The binder covered a surface of an ACT domain-containing protein from the Bacteroidota/Chlorobiota group, made up of an exposed strand edge, the neighbouring face of the sheet and an adjacent helix. It was a 70-residue minibinder whose first strand paired with that edge while its helix lay against the target's helix. All structures and outcomes described here were computed predictions, with no experimental check.

Target sequence: MAKTKRVTYFKTRVEDRPGALLALAQDLKSKELGLIALKGVSQGGHGEILVVAKNADKLREHWNAAGILAEEGTAFLISGTDKTGALVKSLEALKEAGVNIVAIEAVAAGEKFGTVVWVDPADIEKTAQALRVK

Starting binder sequence: SKRRVIEIRFDDDDELFASYRNDDDGSSIVITVDKDGKMKIESESDNATDEFIKRAERLAKIFFEVMKSQ

Modelled complex:
């Protein structure tokens, strides 16, 4: 069944150029900063990368020291082994609670799924209640 | 302008799933890396260039190594 938890996300901005994401990946590898999820969007010469780190404190320290921490906040990780029912039920709960989803990353691998949901900061506690997260 | 999206999920079973999409030309690539590091690449359109595929492959390989980091 679905498991939902709060996660800390971090945002950095990158140039929309060849190799920008590769350079980010190589830096994370060199610092041994593991990730749970990554979402990148680029448009009009501008790119943003959102990450959920395995060790949030280490990533925060590194991106602060490098001067590239543009934003930090709370998102929700919804994971499970029944993607046909569990994710939909969670999304329905958010709709019923009146929570607007600002961004979502829904990536499936085999029979497992992992979804990161971003909401308006004002809706974080409402989202936690709707998804039954402590 | 052009909109490009990358989404990467890091699996607890040491598997990686990455989706790379370019909305300008409709090209889309899905890459999976299994627990042994074996890569499988699927193109959802004929618009993906060899250069785009090579960049996506390199990114997936590096992020697979990032996934194993702490």
């Amino acid at each position: 069944m679905a498991k939902t938890k709060r996660v800390t996300y971090f945002k950095t901005r990158v140039e929309d150029r060849p190799g920008a994401l590769l350079a980010l990946a190589q830096d994370l590898k060199s610092k041994e900063l593991g990730l749970i999820a990554l979402k990148g969007v680029s448009q009009g010469g501008h790119g943003e990368i959102l990450v959920v780190a395995k060790n949030a404190d280490k990533l925060r320290e590194h991106w602060n020291a490098a001067g590239i921490l543009a934003e930090e906040g709370t998102a929700f990780l919804i994971s499970g082994t029944d993607k046909t029912g569990a994710l939909v039920k969670s999304l329905e709960a958010l709709k019923e609670a009146g929570v607007n989803i600002v961004a979502i990353e829904a990536v499936a691998a085999g029979e497992k799924f992992g979804t990161v949901v971003w909401v308006d900061p004002a809706d974080i506690e409402k989202t936690a209640q709707a998804l039954r997260v402590k | 302008s052009k909109r490009r999206v990358i989404e990467i999920r890091f699996d607890d079973d040491d598997e990686l799933f990455a989706s790379y999409r370019n909305d300008d030309d409709g090209s889309s690539i899905v890459i999976t890396v299994d627990k042994d590091g074996k890569m499988k690449i699927e193109s959802e359109s004929d618009n993906a260039t060899d250069e785009f595929i090579k960049r996506a492959e390199r990114l997936a390989k590096i992020f697979f190594e990032v996934m194993k980091s702490q």

Each trial made one swap in the binder and was compared with the working design, the best design up to that point.

In trial 1, I8E gave a far poorer predicted binder. I8, in the binder's first strand, had rested against target L38 and made backbone hydrogen bonds to L38 and E105. With glutamate there, the complex could not be modelled reliably. A charge was probably hard to accommodate beside leucine at the strand pairing.

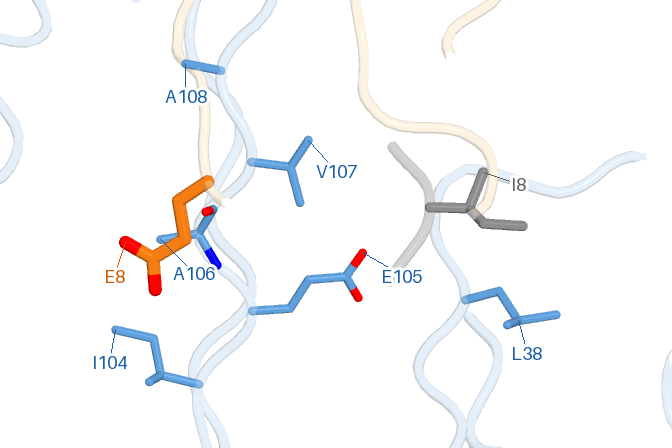
I8E laid onto the earlier pose near target L38, E105 and V107, with the old side chain in gray, the new one in orange and target residues in blue. These views use one predicted model apiece and draw its polar contacts as dashes; a bond that most other predictions lack is treated as absent in the text.

Trial 2, I62L, was predicted to be harmless but brought no gain. Both side chains lay against target L22 and A25 from the binder's helix, suggesting that this patch accepted either branching pattern in a nonpolar residue of that size. The working design kept I62.

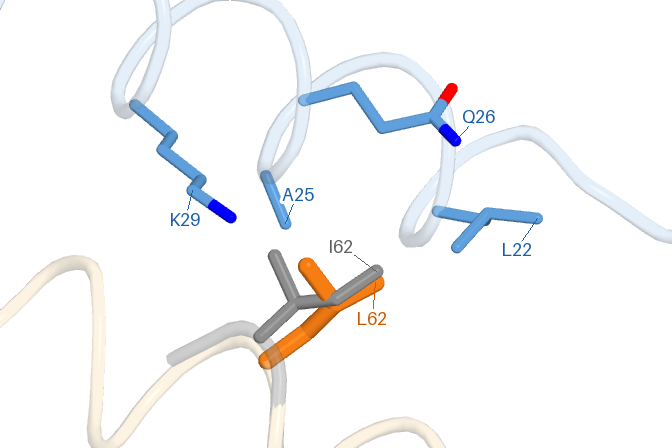
I62L beside target L22, A25, Q26 and K29.

The M67V swap of trial 3 was predicted to be very harmful. M67, late in the binder's helix, had hydrogen-bonded through its backbone to target K54, and the variant had no dependable placement on the target. Valine retains those backbone atoms, so the bond alone did not explain the result. Its shorter reach and weaker preference for helices may have mattered.

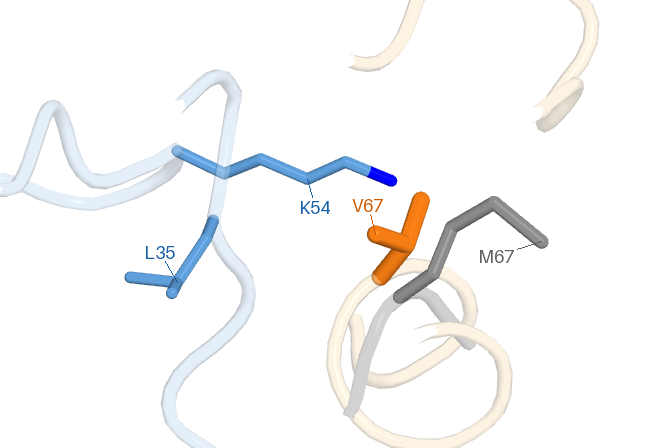
M67V with target L35 and K54.

F63L, in trial 4, produced a much poorer predicted binder. From the binder's helix, F63 had touched target L21, A25, L35 and L38, bridging the target's helix and edge strand. The leucine variant could not be positioned with confidence. Leucine is also hydrophobic, but was probably too small to fill the space occupied by the ring.

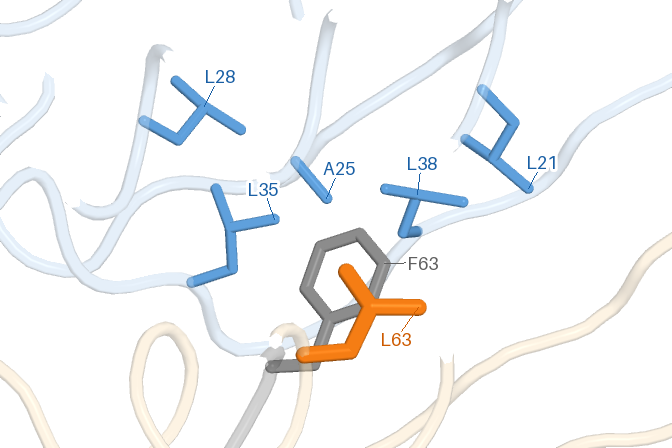
F63L among target L21, A25, L28, L35 and L38.

Trial 5 tested D13Y, which was predicted to be strongly harmful. D13, in the loop after the binder's first strand, had formed a salt bridge with target K112. No reliable complex emerged with tyrosine, which removed the complementary charge and may also have been too bulky for the loop.

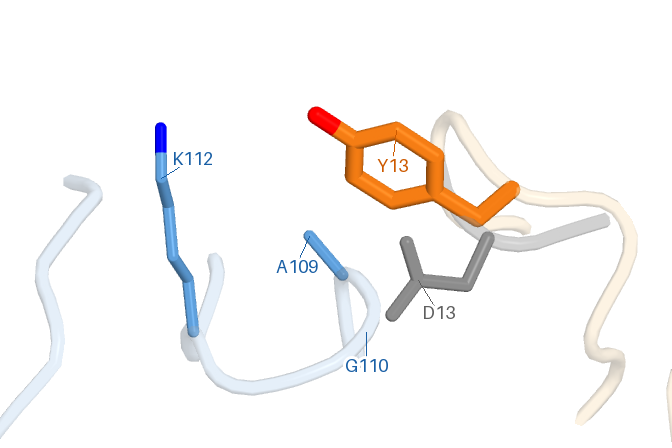
D13Y near target A109, G110 and K112.

With R55I, trial 6 yielded a poorer predicted binder. R55, in the binder's helix, had no persistent contact with the target, yet the variant's position became uncertain. The contacts offered no explanation, although an effect on the binder's own helix was possible.

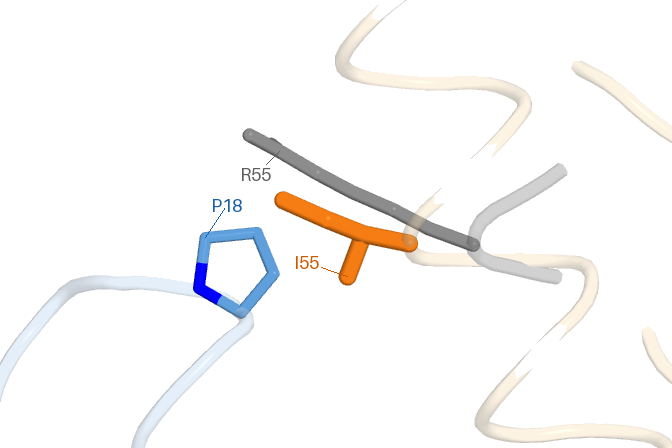
R55I with target P18.

In trial 7, I8N was predicted to be very harmful. The nonpolar contact of binder I8 with target L38 and its backbone bonds gave way to an arrangement too uncertain to interpret. Because neutral asparagine fared badly, as glutamate had, charge alone was an unlikely cause. Both swaps removed a hydrophobic side chain well suited to a strand.

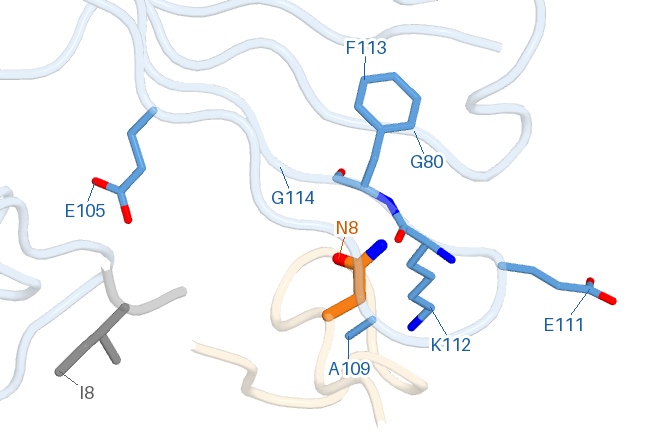
I8N laid onto the earlier pose, with target residues including E105, A109, K112 and G114.

Trial 8 introduced L59M and gave a better predicted binder. Methionine touched the same target residues from the binder's helix, L21 and L22, as leucine had. Elsewhere, binder V66 gained contact with target A25, while binder S69 lost its backbone hydrogen bond to target K54. The flexible methionine may have let the helices settle together more closely, though the contacts did not establish this. L59M entered the working design.

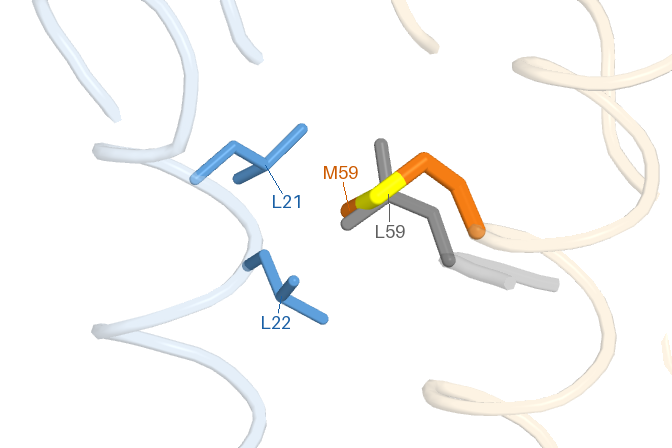
L59M against target L21 and L22.

E7F, in trial 9, made a far better predicted binder. E7, in the binder's first strand, had formed a salt bridge with target K39 but also lay against the like-charged E105. Phenylalanine spread across target K39, E105, A106, V107 and V116. Binder E15 also gained a salt bridge to target K112 and binder F17 a contact with it, although binder R3 now sat near the positive target K39. Covering the sheet's nonpolar residues and the carbon portions of its charged side chains apparently outweighed the lost ion pair. E7F was carried forward alongside L59M.

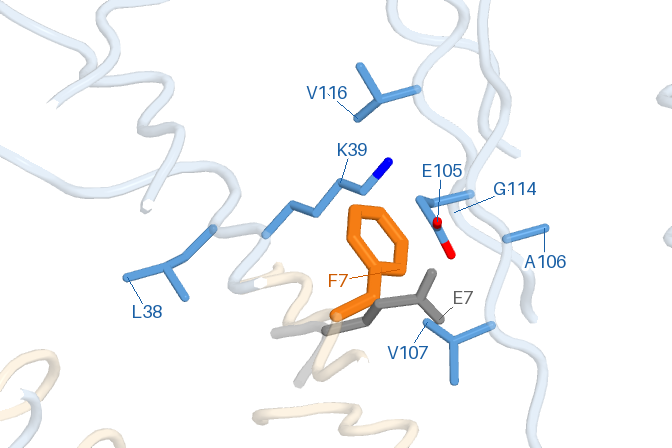
E7F with target residues including K39, E105, A106, V107 and V116.

Trial 10 changed the same position with F7K, which was predicted to be severely harmful. The ring's broad contact with the target sheet was removed, and no trustworthy binding arrangement remained. Lysine might have paired with target E105, but it would also have faced K39 and covered V107 and V116 poorly. Comparison with both charged residues suggested that the site favored a large nonpolar group.

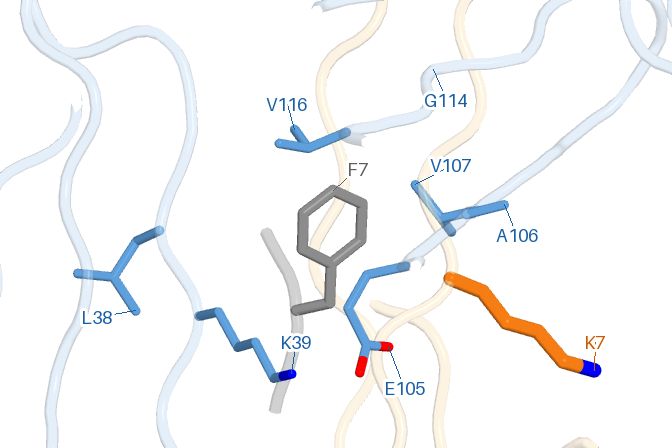
F7K laid onto the earlier pose near target K39, E105, V107 and V116.

A much poorer predicted binder resulted from A18P in trial 11. A18, in the binder's second strand, had only grazed target V107, so little direct contact was at stake, yet the variant could not be placed reliably. Proline lacks an amide hydrogen and restricts the backbone, and it probably disrupted the binder's own sheet.

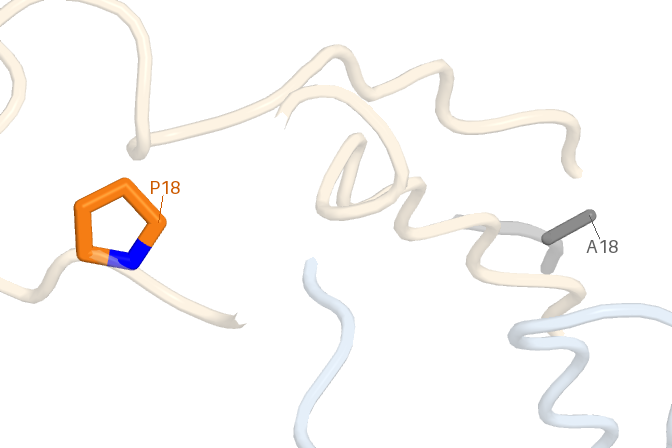
A18P laid onto the earlier pose, with no target residue near enough to be drawn.

In trial 12, R3L was predicted to be highly harmful. R3, in the loop before the binder's first strand, had lain along target V41 and Q43, close to the like charge of K39. Leucine removed that potential repulsion, but the modelled complex became unreliable. A long side chain with a polar tip may have suited this position better, though the contacts left the size of the loss unexplained.

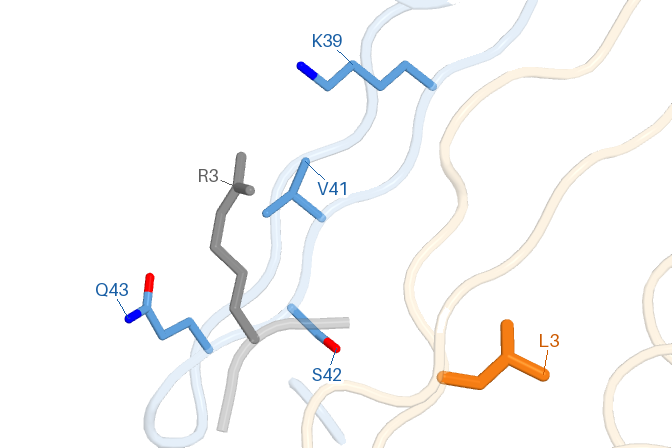
R3L laid onto the earlier pose beside target K39, V41, S42 and Q43.

Trial 13, I6S, gave a far poorer predicted binder. I6, in the binder's first strand, had sat against target G40 and shared a backbone hydrogen bond with it. Serine instead touched and hydrogen-bonded to target E105, and the binder shifted. Binder R3 left target V41 and Q43 for a salt bridge with D16, and binder K2 took its place. The small polar side chain appeared unable to hold the strand in its original alignment.

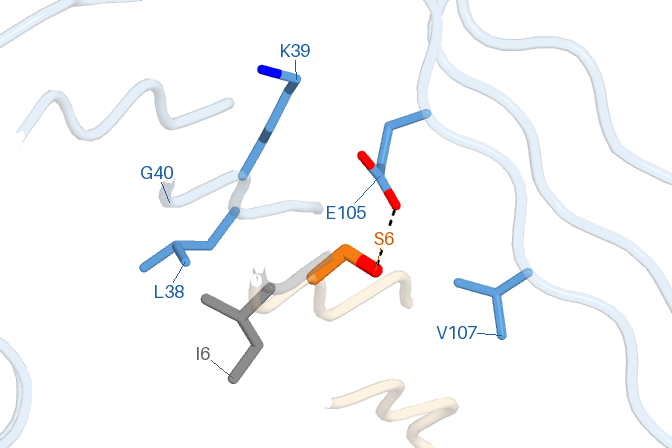
I6S with target L38, K39, G40, E105 and V107.

The S69I swap in trial 14 was predicted to be helpful. S69, in the binder's tail just beyond the helix, had touched only target K29. Isoleucine also reached target E32 and G34, and the backbone hydrogen bond to K54 returned. Binder M67 gained contacts with target L35 and A37, while binder F10 exchanged target L35 for K54. The larger nonpolar side chain probably seated the end of the helix against the target loop. S69I joined L59M and E7F in the working design.

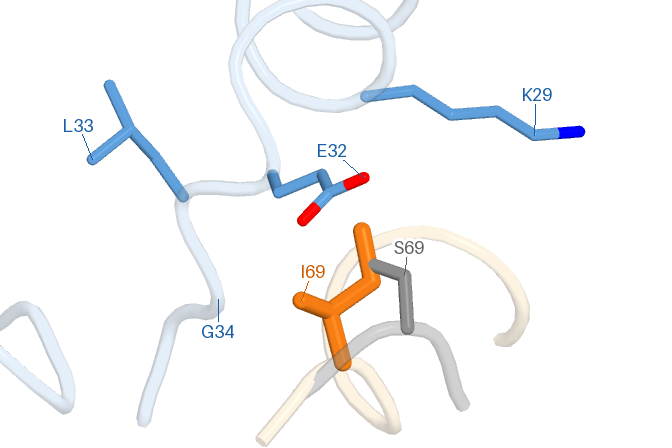
S69I near target K29, E32, L33 and G34, with the old binder laid onto the new pose.

I6Y produced a poorer predicted binder in trial 15. Tyrosine kept the isoleucine's contact with target L21 and its backbone bond to G40, and added side-chain contacts with L38, G40 and I49. However, despite some new contacts elsewhere, the binder lost those of F10 with target K54, V66 with target L28 and M67 with target L35. The ring may have crowded the interface. Together with I6S, this suggested a preference for a medium-sized hydrophobic residue.

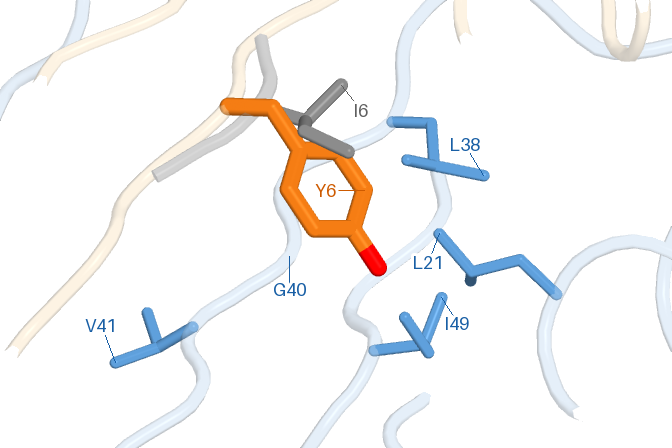
I6Y among target L21, L38, G40, V41 and I49.

Trial 16 made the charge-preserving swap R9K, which was predicted to be very harmful. R9, in the binder's first strand, had hydrogen-bonded to the backbone of target I36 and touched G114. Lysine bonded to I36 through its own backbone instead and lay near the positive target K54. Further along, binder R3 took over from R4 the salt bridge to target D16 and the backbone bond to target S42, suggesting that the strand had slipped. Arginine's longer reach and broad hydrogen-bonding head probably helped maintain the pairing.

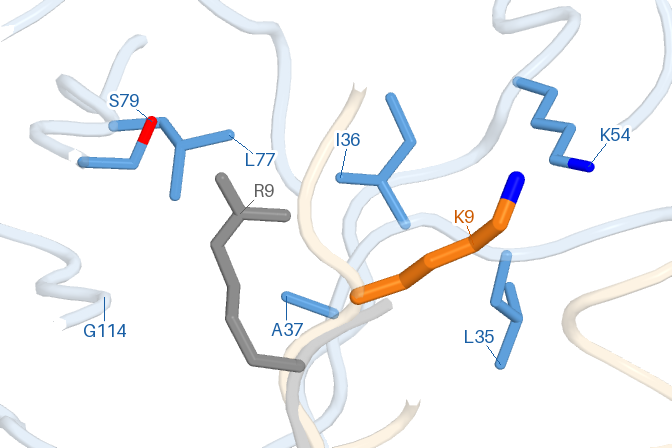
R9K with target residues including I36, A37, K54 and G114.

In trial 17, E42S was predicted to be neutral. E42, in the binder's fourth strand, had rested on target A109, which serine only brushed. Binder V30 gained contact with target V107, and binder V66 with target L35. These gains may have offset the loss, or the original contact may have contributed little. The swap was not retained.

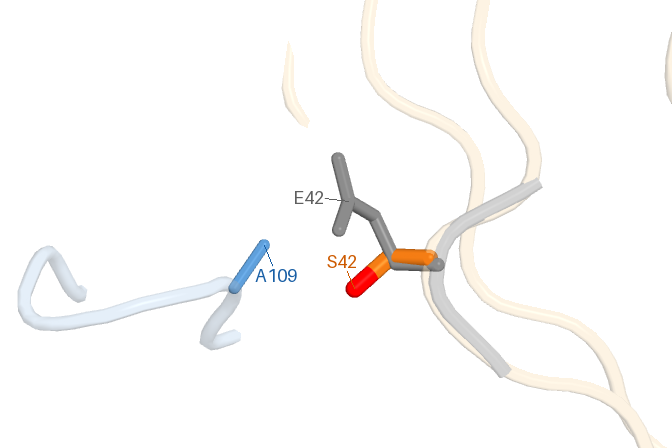
E42S beside target A109.

The best design overall carried E7F/L59M/S69I. It was a far better predicted binder than the starting design, and its interface was modelled with confidence.

Final binder sequence: SKRRVIFIRFDDDDELFASYRNDDDGSSIVITVDKDGKMKIESESDNATDEFIKRAERMAKIFFEVMKIQ

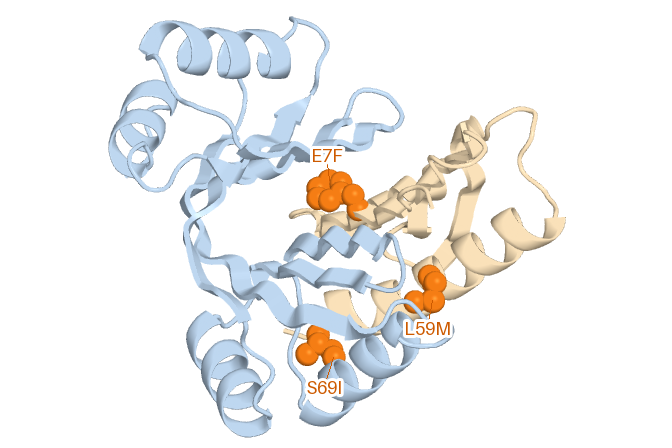
The whole final complex, with the target in pale blue, the binder in pale orange and the side chains changed by E7F/L59M/S69I as orange spheres.

The predictions favored a binder whose first strand stayed aligned with the target's edge, with binder R4, I6, I8 and F10 making backbone bonds to target S42, G40, L38 and I36, respectively. Along that binder strand, they favored medium-sized hydrophobic residues at positions 6 and 8, an aromatic ring at 7 over target V107 and V116, and arginine at 9. In the binder's flanking loops, arginine was preferred at 3, as was an acidic residue at 13 facing target K112.

On the binder's helix, the predictions favored nonpolar side chains against target L21, L22, A25, L35 and L38: methionine at 59 and 67, isoleucine or leucine at 62, and a full phenylalanine ring at 63. Isoleucine at 69 extended this coverage to the target loop around E32 and G34. The changes to avoid in the binder, by these predictions, were polar residues at 6 and 8, a bulky ring at 6, charge at 7, lysine at 9 and smaller side chains at 63 and 67. Proline at 18 and isoleucine at 55 were also disfavored, even though the original residues there made little or no contact with the target.